# Nanobody replacements against a Magnetovibrio ribonuclease P protein

The target was the ribonuclease P protein component from Magnetovibrio sp.

Target sequence: MPTVQSNSVTITRLKRRSDFVSITRRGQKWATPGLVLQSHRRKGAETTSRDGIRVGFTVTKKVGNAVIRNRARRRLKAVAGDIIATHGQDLTDYVLIGRAGTLKRPYALLVSDLKTAMQRLNAYRA

Starting nanobody, numbered sequentially along the chain: QVQLVESGGGLVQAGDSLRLSCAASGRTVSDFVMAWFRQAPGKEREFVAAIGWDGRNTYYADSVRGRFTISKDNAKNTVNLRMNSLKSEDTAIYYCAALEDRGIIGPPYPEDVDYWGQGTQVTVSS

In silico complex, binder last:
């Protein structure tokens, strides 16, 4: 279930704050109406993880209370599951950041947002 | 904690050039991603141009690419927008914007903006 048909790349979830801080220092961000994507391609010197793709989710506090933020997070997880399994680059970290539009934006447009952000960050595997 | 004051707006003829300036006080423009947005009557505030915190990366809306140039002047603590080949469609209130998140590359959205100026009117008559 964790792996998708297209290749042997393993996808792991980022959960610890220290992981997010590391990516924030090294990654670039692309904003869309439904989400902000941050990505970082790991190099050989960053060999602490050989897990292929790592994906994290966060939602800024200004989006709402914990219930609202959890709903936004669930929507982001759904979008990432559909797209990163197919189009994610190996040895790349992705952080999807929820924003005000994450809850209201139609799902298909969130998918479009993620694909666009991946392409703009040079983190989209065709 | 930064104040932004736009100047340089006015009434011009189609085809003319105009230069907007945004004076920052309280903090230096090098602390921020700086941007210009505009709002035409009956429309939403839209992105025009952005410049990265170090002045190296610039981004433009498709409607202004090749006609407008964003720049920073760190010595005067200003951000400028040179507008050439003005069209009636450029008529709007132009707003200076500053973003705390220096990691954002590409076009920012209004919700990414931490500080707004008061706006300056640009009117282009045919």
């Amino acid at each position: 279930m964790p792996t998708v048909q297209s290749n042997s790349v393993t996808i792991t979830r980022l959960k610890r704050r220290s992981d997010f801080v590391s990516i924030t220092r090294r990654g670039q961000k692309w904003a869309t109406p439904g989400l902000v994507l941050q990505s970082h391609r790991r190099k050989g010197a960053e060999t602490t993880s050989r897990d292929g793709i790592r994906v994290g989710f966060t939602v800024t506090k200004k989006v709402g209370n914990a219930v609202i933020r959890n709903r936004a997070r669930r929507r982001l997880k759904a979008v990432a599951g559909d797209i990163i399994a197919t189009h994610g680059q190996d040895l790349t970290d992705y952080v999807l950041i929820g924003r005000a539009g994450t809850l209201k934006r139609p799902y298909a447009l969130l998918v479009s947002d993620l694909k666009t952000a991946m392409q703009r960050l040079n983190a989209y595997r065709a | 904690q930064v104040q932004l004051v736009e100047s340089g707006g006015g009434l011009v003829q189609a085809g003319d050039s105009l230069r907007l300036s945004c004076a920052a006080s309280g903090r230096t423009v090098s602390d921020f991603v700086m941007a210009w947005f505009r709002q035409a009557p009956g429309k939403e505030r839209e992105f025009v141009a952005a410049i990265g915190w170090d002045g190296r990366n610039t981004y433009y809306a498709d409607s202004v690419r090749g006609r407008f140039t964003i720049s920073k002047d760190n010595a005067k603590n200003t951000v400028n927008l040179r507008m050439n080949s003005l069209k009636s469609e450029d008529t709007a209130i132009y707003y200076c914007a500053a973003l705390e998140d220096r990691g954002i590359i590409g076009p920012p959205y209004p919700e990414d903006v931490d500080y707004w100026g008061q706006g300056t009117q640009v009117t282009v008559s045919s």

All structures and effects described here were predicted by computer, not measured.

## Asp112→Glu

Asp112, in the nanobody's CDR3 loop, formed a salt bridge with target Arg99. With Glu there, the mutant underperformed the starting design in silico and was dropped. It had no reliable binding mode. Since the charge was unchanged, the extra methylene may have misplaced the carboxylate.

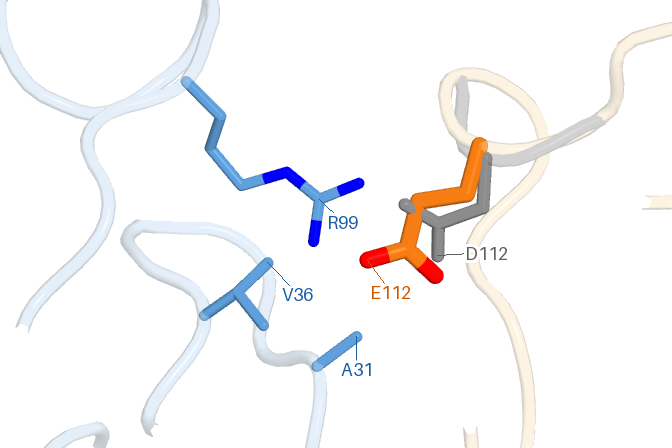
Asp112→Glu overlaid on the earlier pose near Ala31, Val36 and Arg99, with the old side chain gray, the new one orange and target residues blue. Dashes in these pictures mark polar contacts in a single prediction; the description keeps to bonds found in a majority of the models.

## Glu111→Asn

Neighboring Glu111 lay against target Arg99 and also paired with its charge. Computed binding went down with Asn, so Glu stayed. The complex could not be modelled with confidence. Asn is both shorter and neutral, and this mutant alone could not separate those effects.

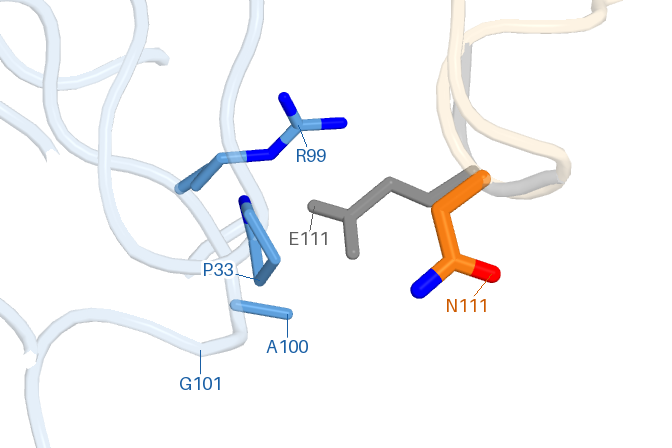
Glu111→Asn with target Pro33, Arg99, Ala100 and Gly101.

## Ile104→Tyr

Ile104, in CDR3, only grazed target Lys29. Tyr was predicted to be advantageous, and this mutant became the running best. The ring rested against target Lys29 and Val36, while binder Ile105 gained contact with target Trp30. The larger side chain probably covered nonpolar surface that Ile could not reach.

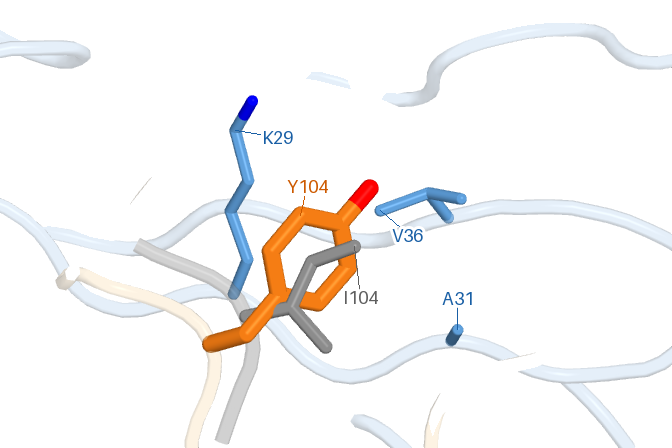
Ile104→Tyr with target Lys29, Ala31 and Val36.

## Glu111→Asp

Glu111, salt-bridged to target Arg99, was shortened to Asp. This mutant fell far below the running best in silico and was discarded. No dependable pose emerged even though the charge remained. Together with the Asn result, this suggested that position 111 needed reach.

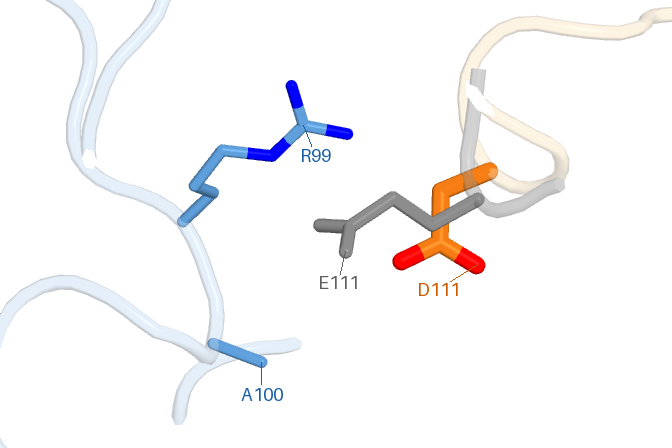
Glu111→Asp with target Arg99 and Ala100.

## Ile105→Tyr

Ile105 nestled against target Gln28, Trp30 and Leu121, and its backbone hydrogen-bonded to that of Lys29. Tyr was expected to hurt badly, so Ile was retained. The mutant's placement was uncertain. A long, rigid ring may have been too bulky for a spot that suited a compact aliphatic group.

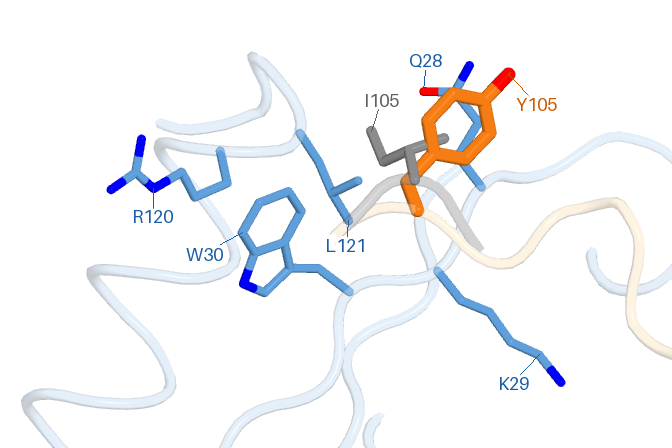
Ile105→Tyr with target Gln28, Lys29, Trp30, Arg120 and Leu121.

## Gly103→Leu

Gly103, in CDR3, offered only a main-chain hydrogen bond to the backbone of target Lys29. Computed binding rose sharply with Leu, which joined Tyr104 in the running best. Leu kept that bond and added contact with target Arg25, Arg26 and Gly27. Arginine has a nonpolar stem beneath its charged tip, so even this basic patch could plausibly reward a hydrophobic side chain.

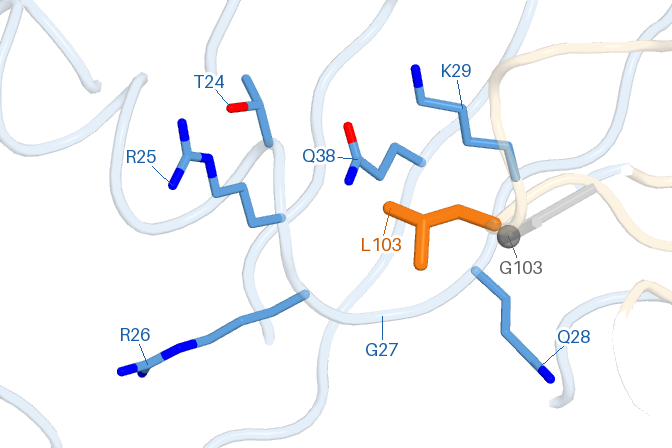
Gly103→Leu beside target Thr24 through Lys29 and Gln38.

## Leu103→Tyr

Leu103, lying along target Arg25, Arg26 and Gly27, was next replaced by Tyr. The mutant underperformed in silico, and Leu stayed. Tyr preserved the Lys29 backbone bond, touched Arg25 and hydrogen-bonded to its backbone, but lost Arg26 and Gly27. The added bond apparently did not make up for a poorer fit.

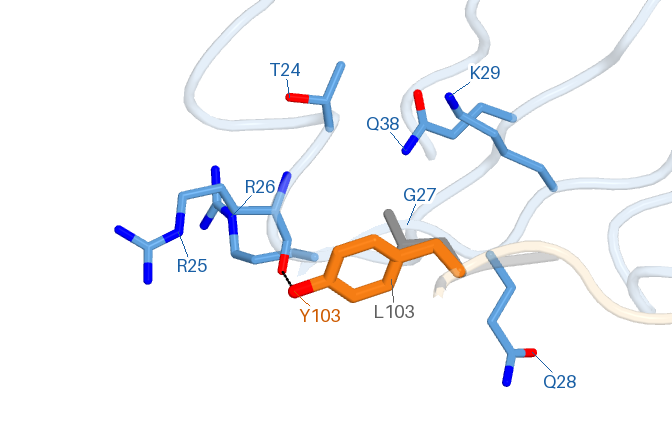
Leu103→Tyr beside target Thr24 through Lys29 and Gln38.

## Tyr109→Arg

Tyr109, in CDR3, covered target Ala31, Thr32 and Pro33. Arg was predicted to be severely damaging and was not kept. The model found no convincing arrangement of the complex. The replacement removed a flat ring and likely brought an unwelcome positive charge near target Arg99.

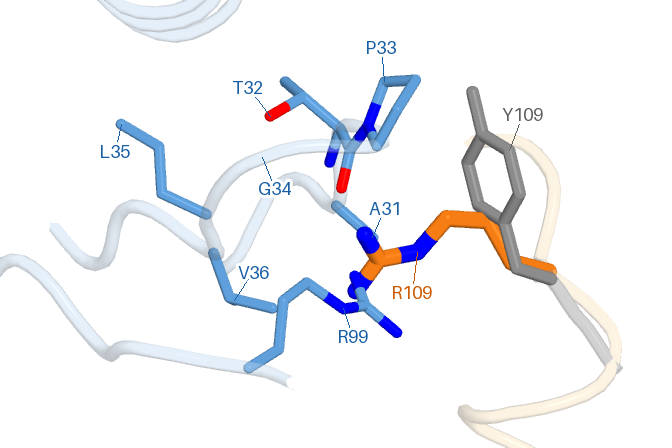
Tyr109→Arg overlaid on the earlier pose near target Ala31 through Val36 and Arg99.

## Leu103→Glu

Here Glu took the place of Leu103 against target Arg25, Arg26 and Gly27. Computed binding dropped steeply, leaving the running best unchanged. Only the backbone bond to Lys29 survived, and no salt bridge formed with either arginine. The site seemed to value nonpolar shape over an opposite charge.

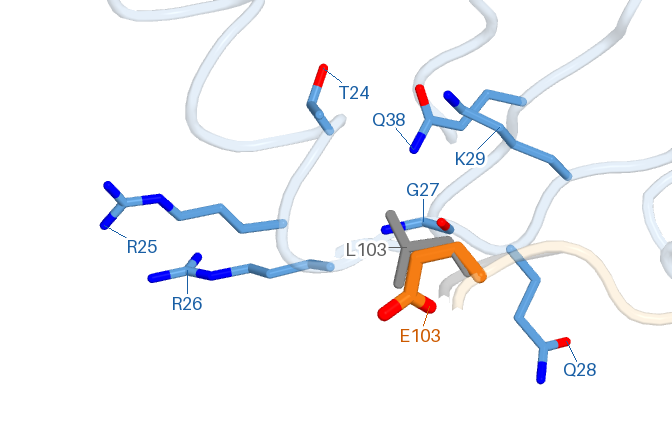
Leu103→Glu beside target Thr24 through Lys29 and Gln38.

## Tyr104→Phe

In the running best, Tyr104 contacted target Lys29, Ala31 and Val36. Removing its hydroxyl to give Phe was predicted to be tolerated, with no clear gain, so Tyr remained. Phe touched the same residues, which suggested that the ring did the work.

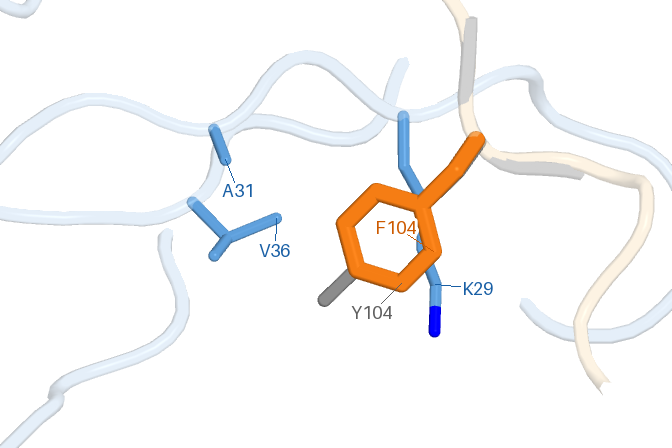
Tyr104→Phe with target Lys29, Ala31 and Val36.

## Tyr109→Leu

Leu was substituted for the Tyr109 ring that lay over target Ala31, Thr32 and Pro33. It was expected to hurt and was set aside. Leu merely brushed Thr32, Pro33 and Arg99, and lost Ala31. Hydrophobicity alone appeared insufficient without a broad, flat face.

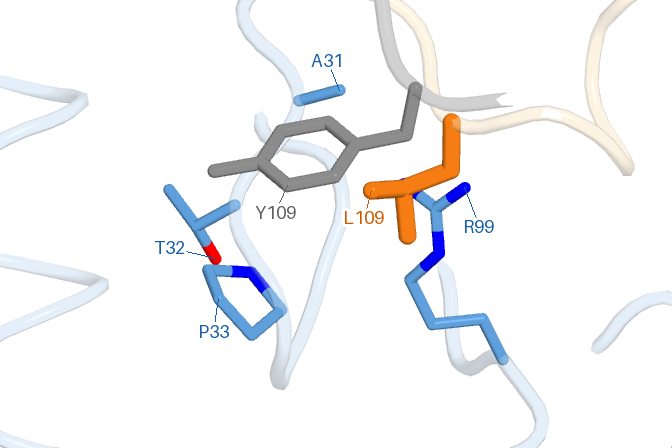
Tyr109→Leu with target Ala31, Thr32, Pro33 and Arg99.

## Pro108→Leu

Pro108, in CDR3, had no persistent contact with the target. The Leu mutant outperformed the running best in silico and succeeded it, carrying Leu103 and Tyr104 along. Leu108 made no lasting contact either, so contacts did not explain the gain. Releasing proline's backbone constraint may have let the loop settle better.

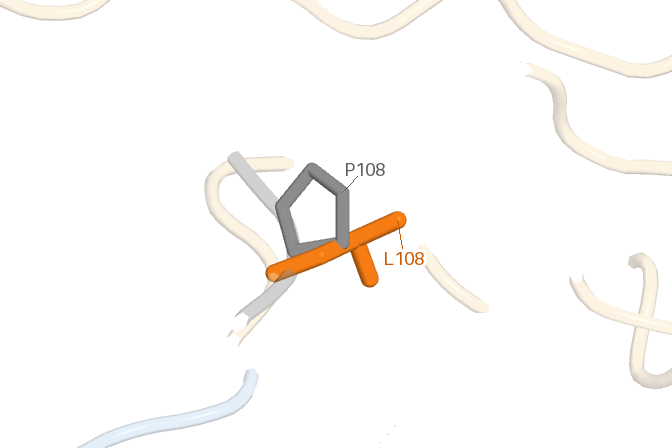
Pro108→Leu, with no target residue close enough to be drawn.

## Tyr109→Ser

Tyr109, still against target Ala31, Thr32 and Pro33, was cut down to Ser. This mutant underperformed by a wide margin in silico and went no further. Ser hydrogen-bonded to target Arg99 but gave up the ring's contacts. A small polar group was probably a poor trade for that coverage.

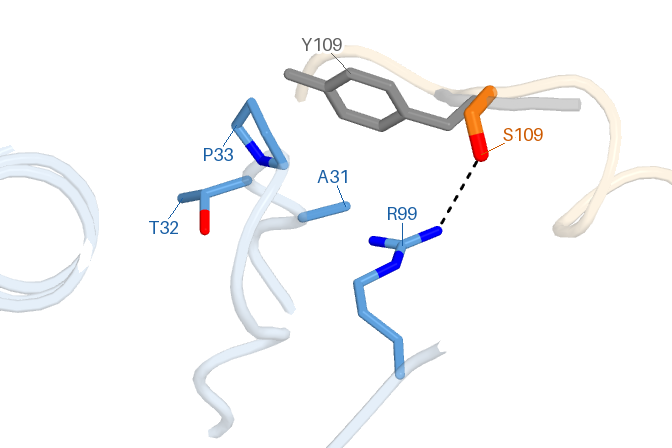
Tyr109→Ser with target Ala31, Thr32, Pro33 and Arg99.

## Asp101→Trp

Binder Asp101, in CDR3, sat against target Lys29 and formed a salt bridge with it. With Trp, computed binding fell heavily, so Asp was preserved. No trustworthy pose was obtained. The lost charge, the added bulk or both could have been responsible.

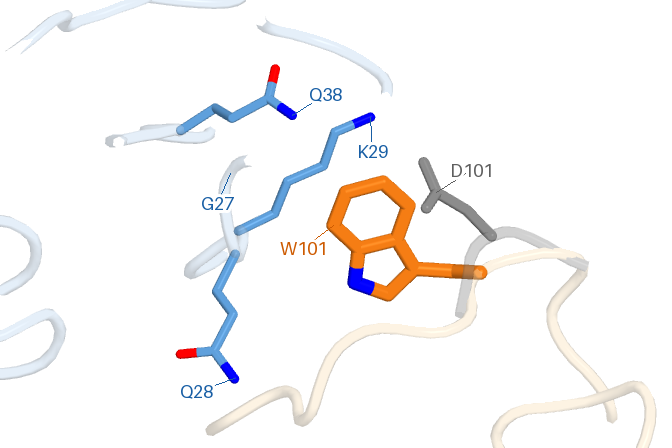
Asp101→Trp overlaid on the earlier pose near target Gly27, Gln28, Lys29 and Gln38.

## Tyr109→His

His offered a different ring in place of Tyr109 on target Ala31, Thr32 and Pro33. The replacement was predicted to be damaging, and Tyr stayed. His reached the same residues, so the contacts alone did not account for the loss. Its smaller, more polar ring may have covered them less effectively.

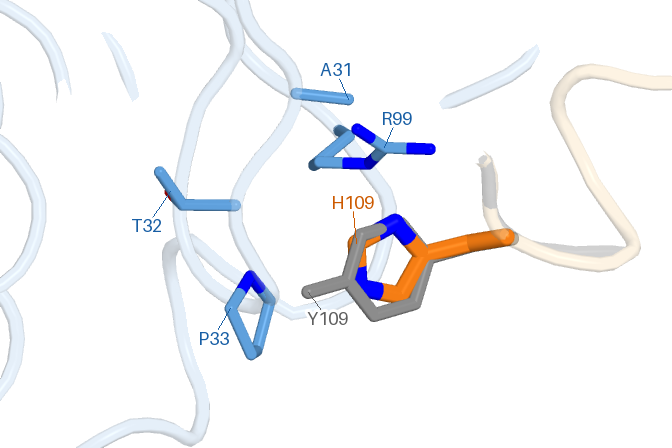
Tyr109→His with target Ala31, Thr32, Pro33 and Arg99.

## Arg56→Gly

Binder Arg56, in CDR2, did not consistently touch the target. Computed binding was essentially unchanged with Gly, and the running best kept Arg. Gly also stayed clear of the target, consistent with a position that contributed little to the interface.

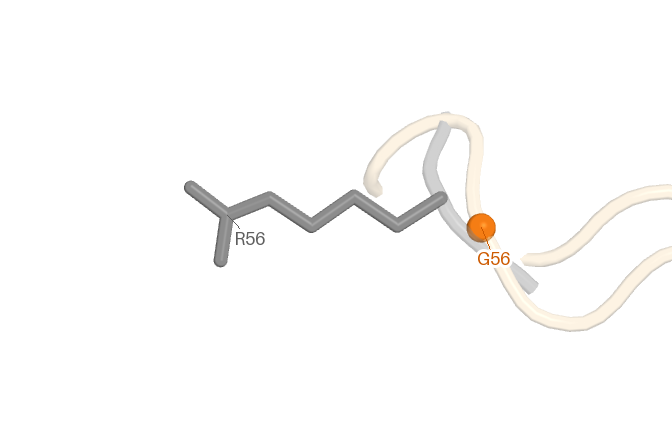
Arg56→Gly, with no target residue close enough to be drawn.

## Gly106→Arg

Gly106, in CDR3, lightly touched target Trp30. Arg was expected to hurt greatly and was rejected. The mutant could not be placed reliably. A large cation may have crowded this basic surface, or the loop may have needed a backbone shape that glycine adopts most easily.

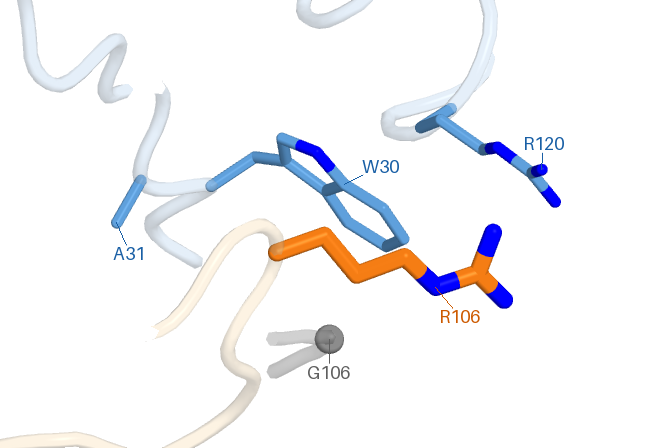
Gly106→Arg overlaid on the earlier pose near target Trp30, Ala31 and Arg120.

## Glu111→Gln

By now Glu111 hydrogen-bonded to the backbone of target Ala100, besides resting against Arg99 in a salt bridge. The Gln mutant performed about equally in silico, so Glu was left in place. Gln lost the Ala100 bond but still lay against Arg99, with a hydrogen bond replacing the salt bridge. Since Asn and Asp had both fared worse in earlier backgrounds, length appeared to matter more than charge.

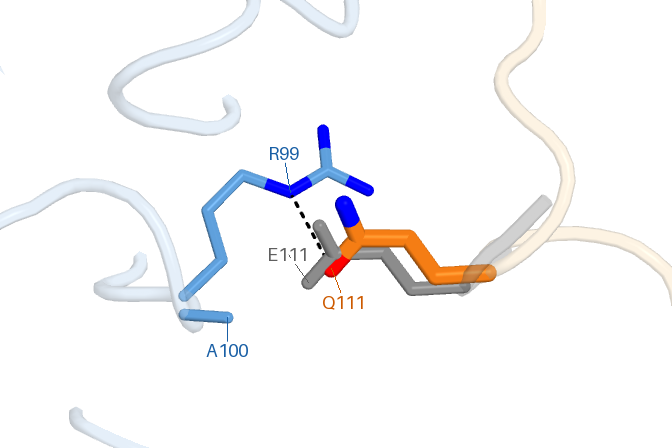
Glu111→Gln with target Arg99 and Ala100.

## The final design

The overall best carried Gly103→Leu, Ile104→Tyr and Pro108→Leu. It far outperformed the starting nanobody in silico, and its interface was predicted with confidence.

Final sequence: QVQLVESGGGLVQAGDSLRLSCAASGRTVSDFVMAWFRQAPGKEREFVAAIGWDGRNTYYADSVRGRFTISKDNAKNTVNLRMNSLKSEDTAIYYCAALEDRLYIGPLYPEDVDYWGQGTQVTVSS

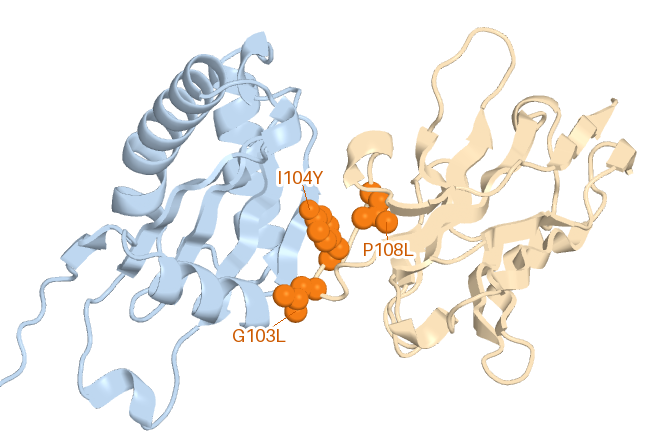
The whole final complex, with the target pale blue, the binder pale orange and side chains that differ from the start as orange spheres.

## What this target wants from a binder

The predictions favored a CDR3 laid along the target strand from Gln28 to Thr32, with the backbones of binder residues 103 and 105 hydrogen-bonded to Lys29. Position 103 did best with nonpolar Leu, which met target Arg25 and Lys29 in the final model. Position 104 suited Tyr or Phe over target Lys29, Ala31 and Val36. Position 105 preferred compact Ile against target Gln28, Trp30 and Leu121, and position 109 preferred Tyr's broad ring over Ala31, Thr32 and Pro33. Binder Pro107 and CDR2 Tyr59 also lay against target Trp30, though neither was varied.

Around these contacts, the models favored binder Asp101 at target Lys29, and Asp112 plus a long Glu or Gln at 111 facing target Arg99. They also favored keeping Gly106 and, for less clear reasons, placing Leu at 108.

The predictions argued against bulky rings at 101 and 105, Arg at 106 or 109, and smaller side chains at 109. They also disfavored Glu or Tyr in place of Leu103, shortening residue 111 and lengthening residue 112. Even on this basic surface, a negative charge appeared useful only where its side chain fitted the site.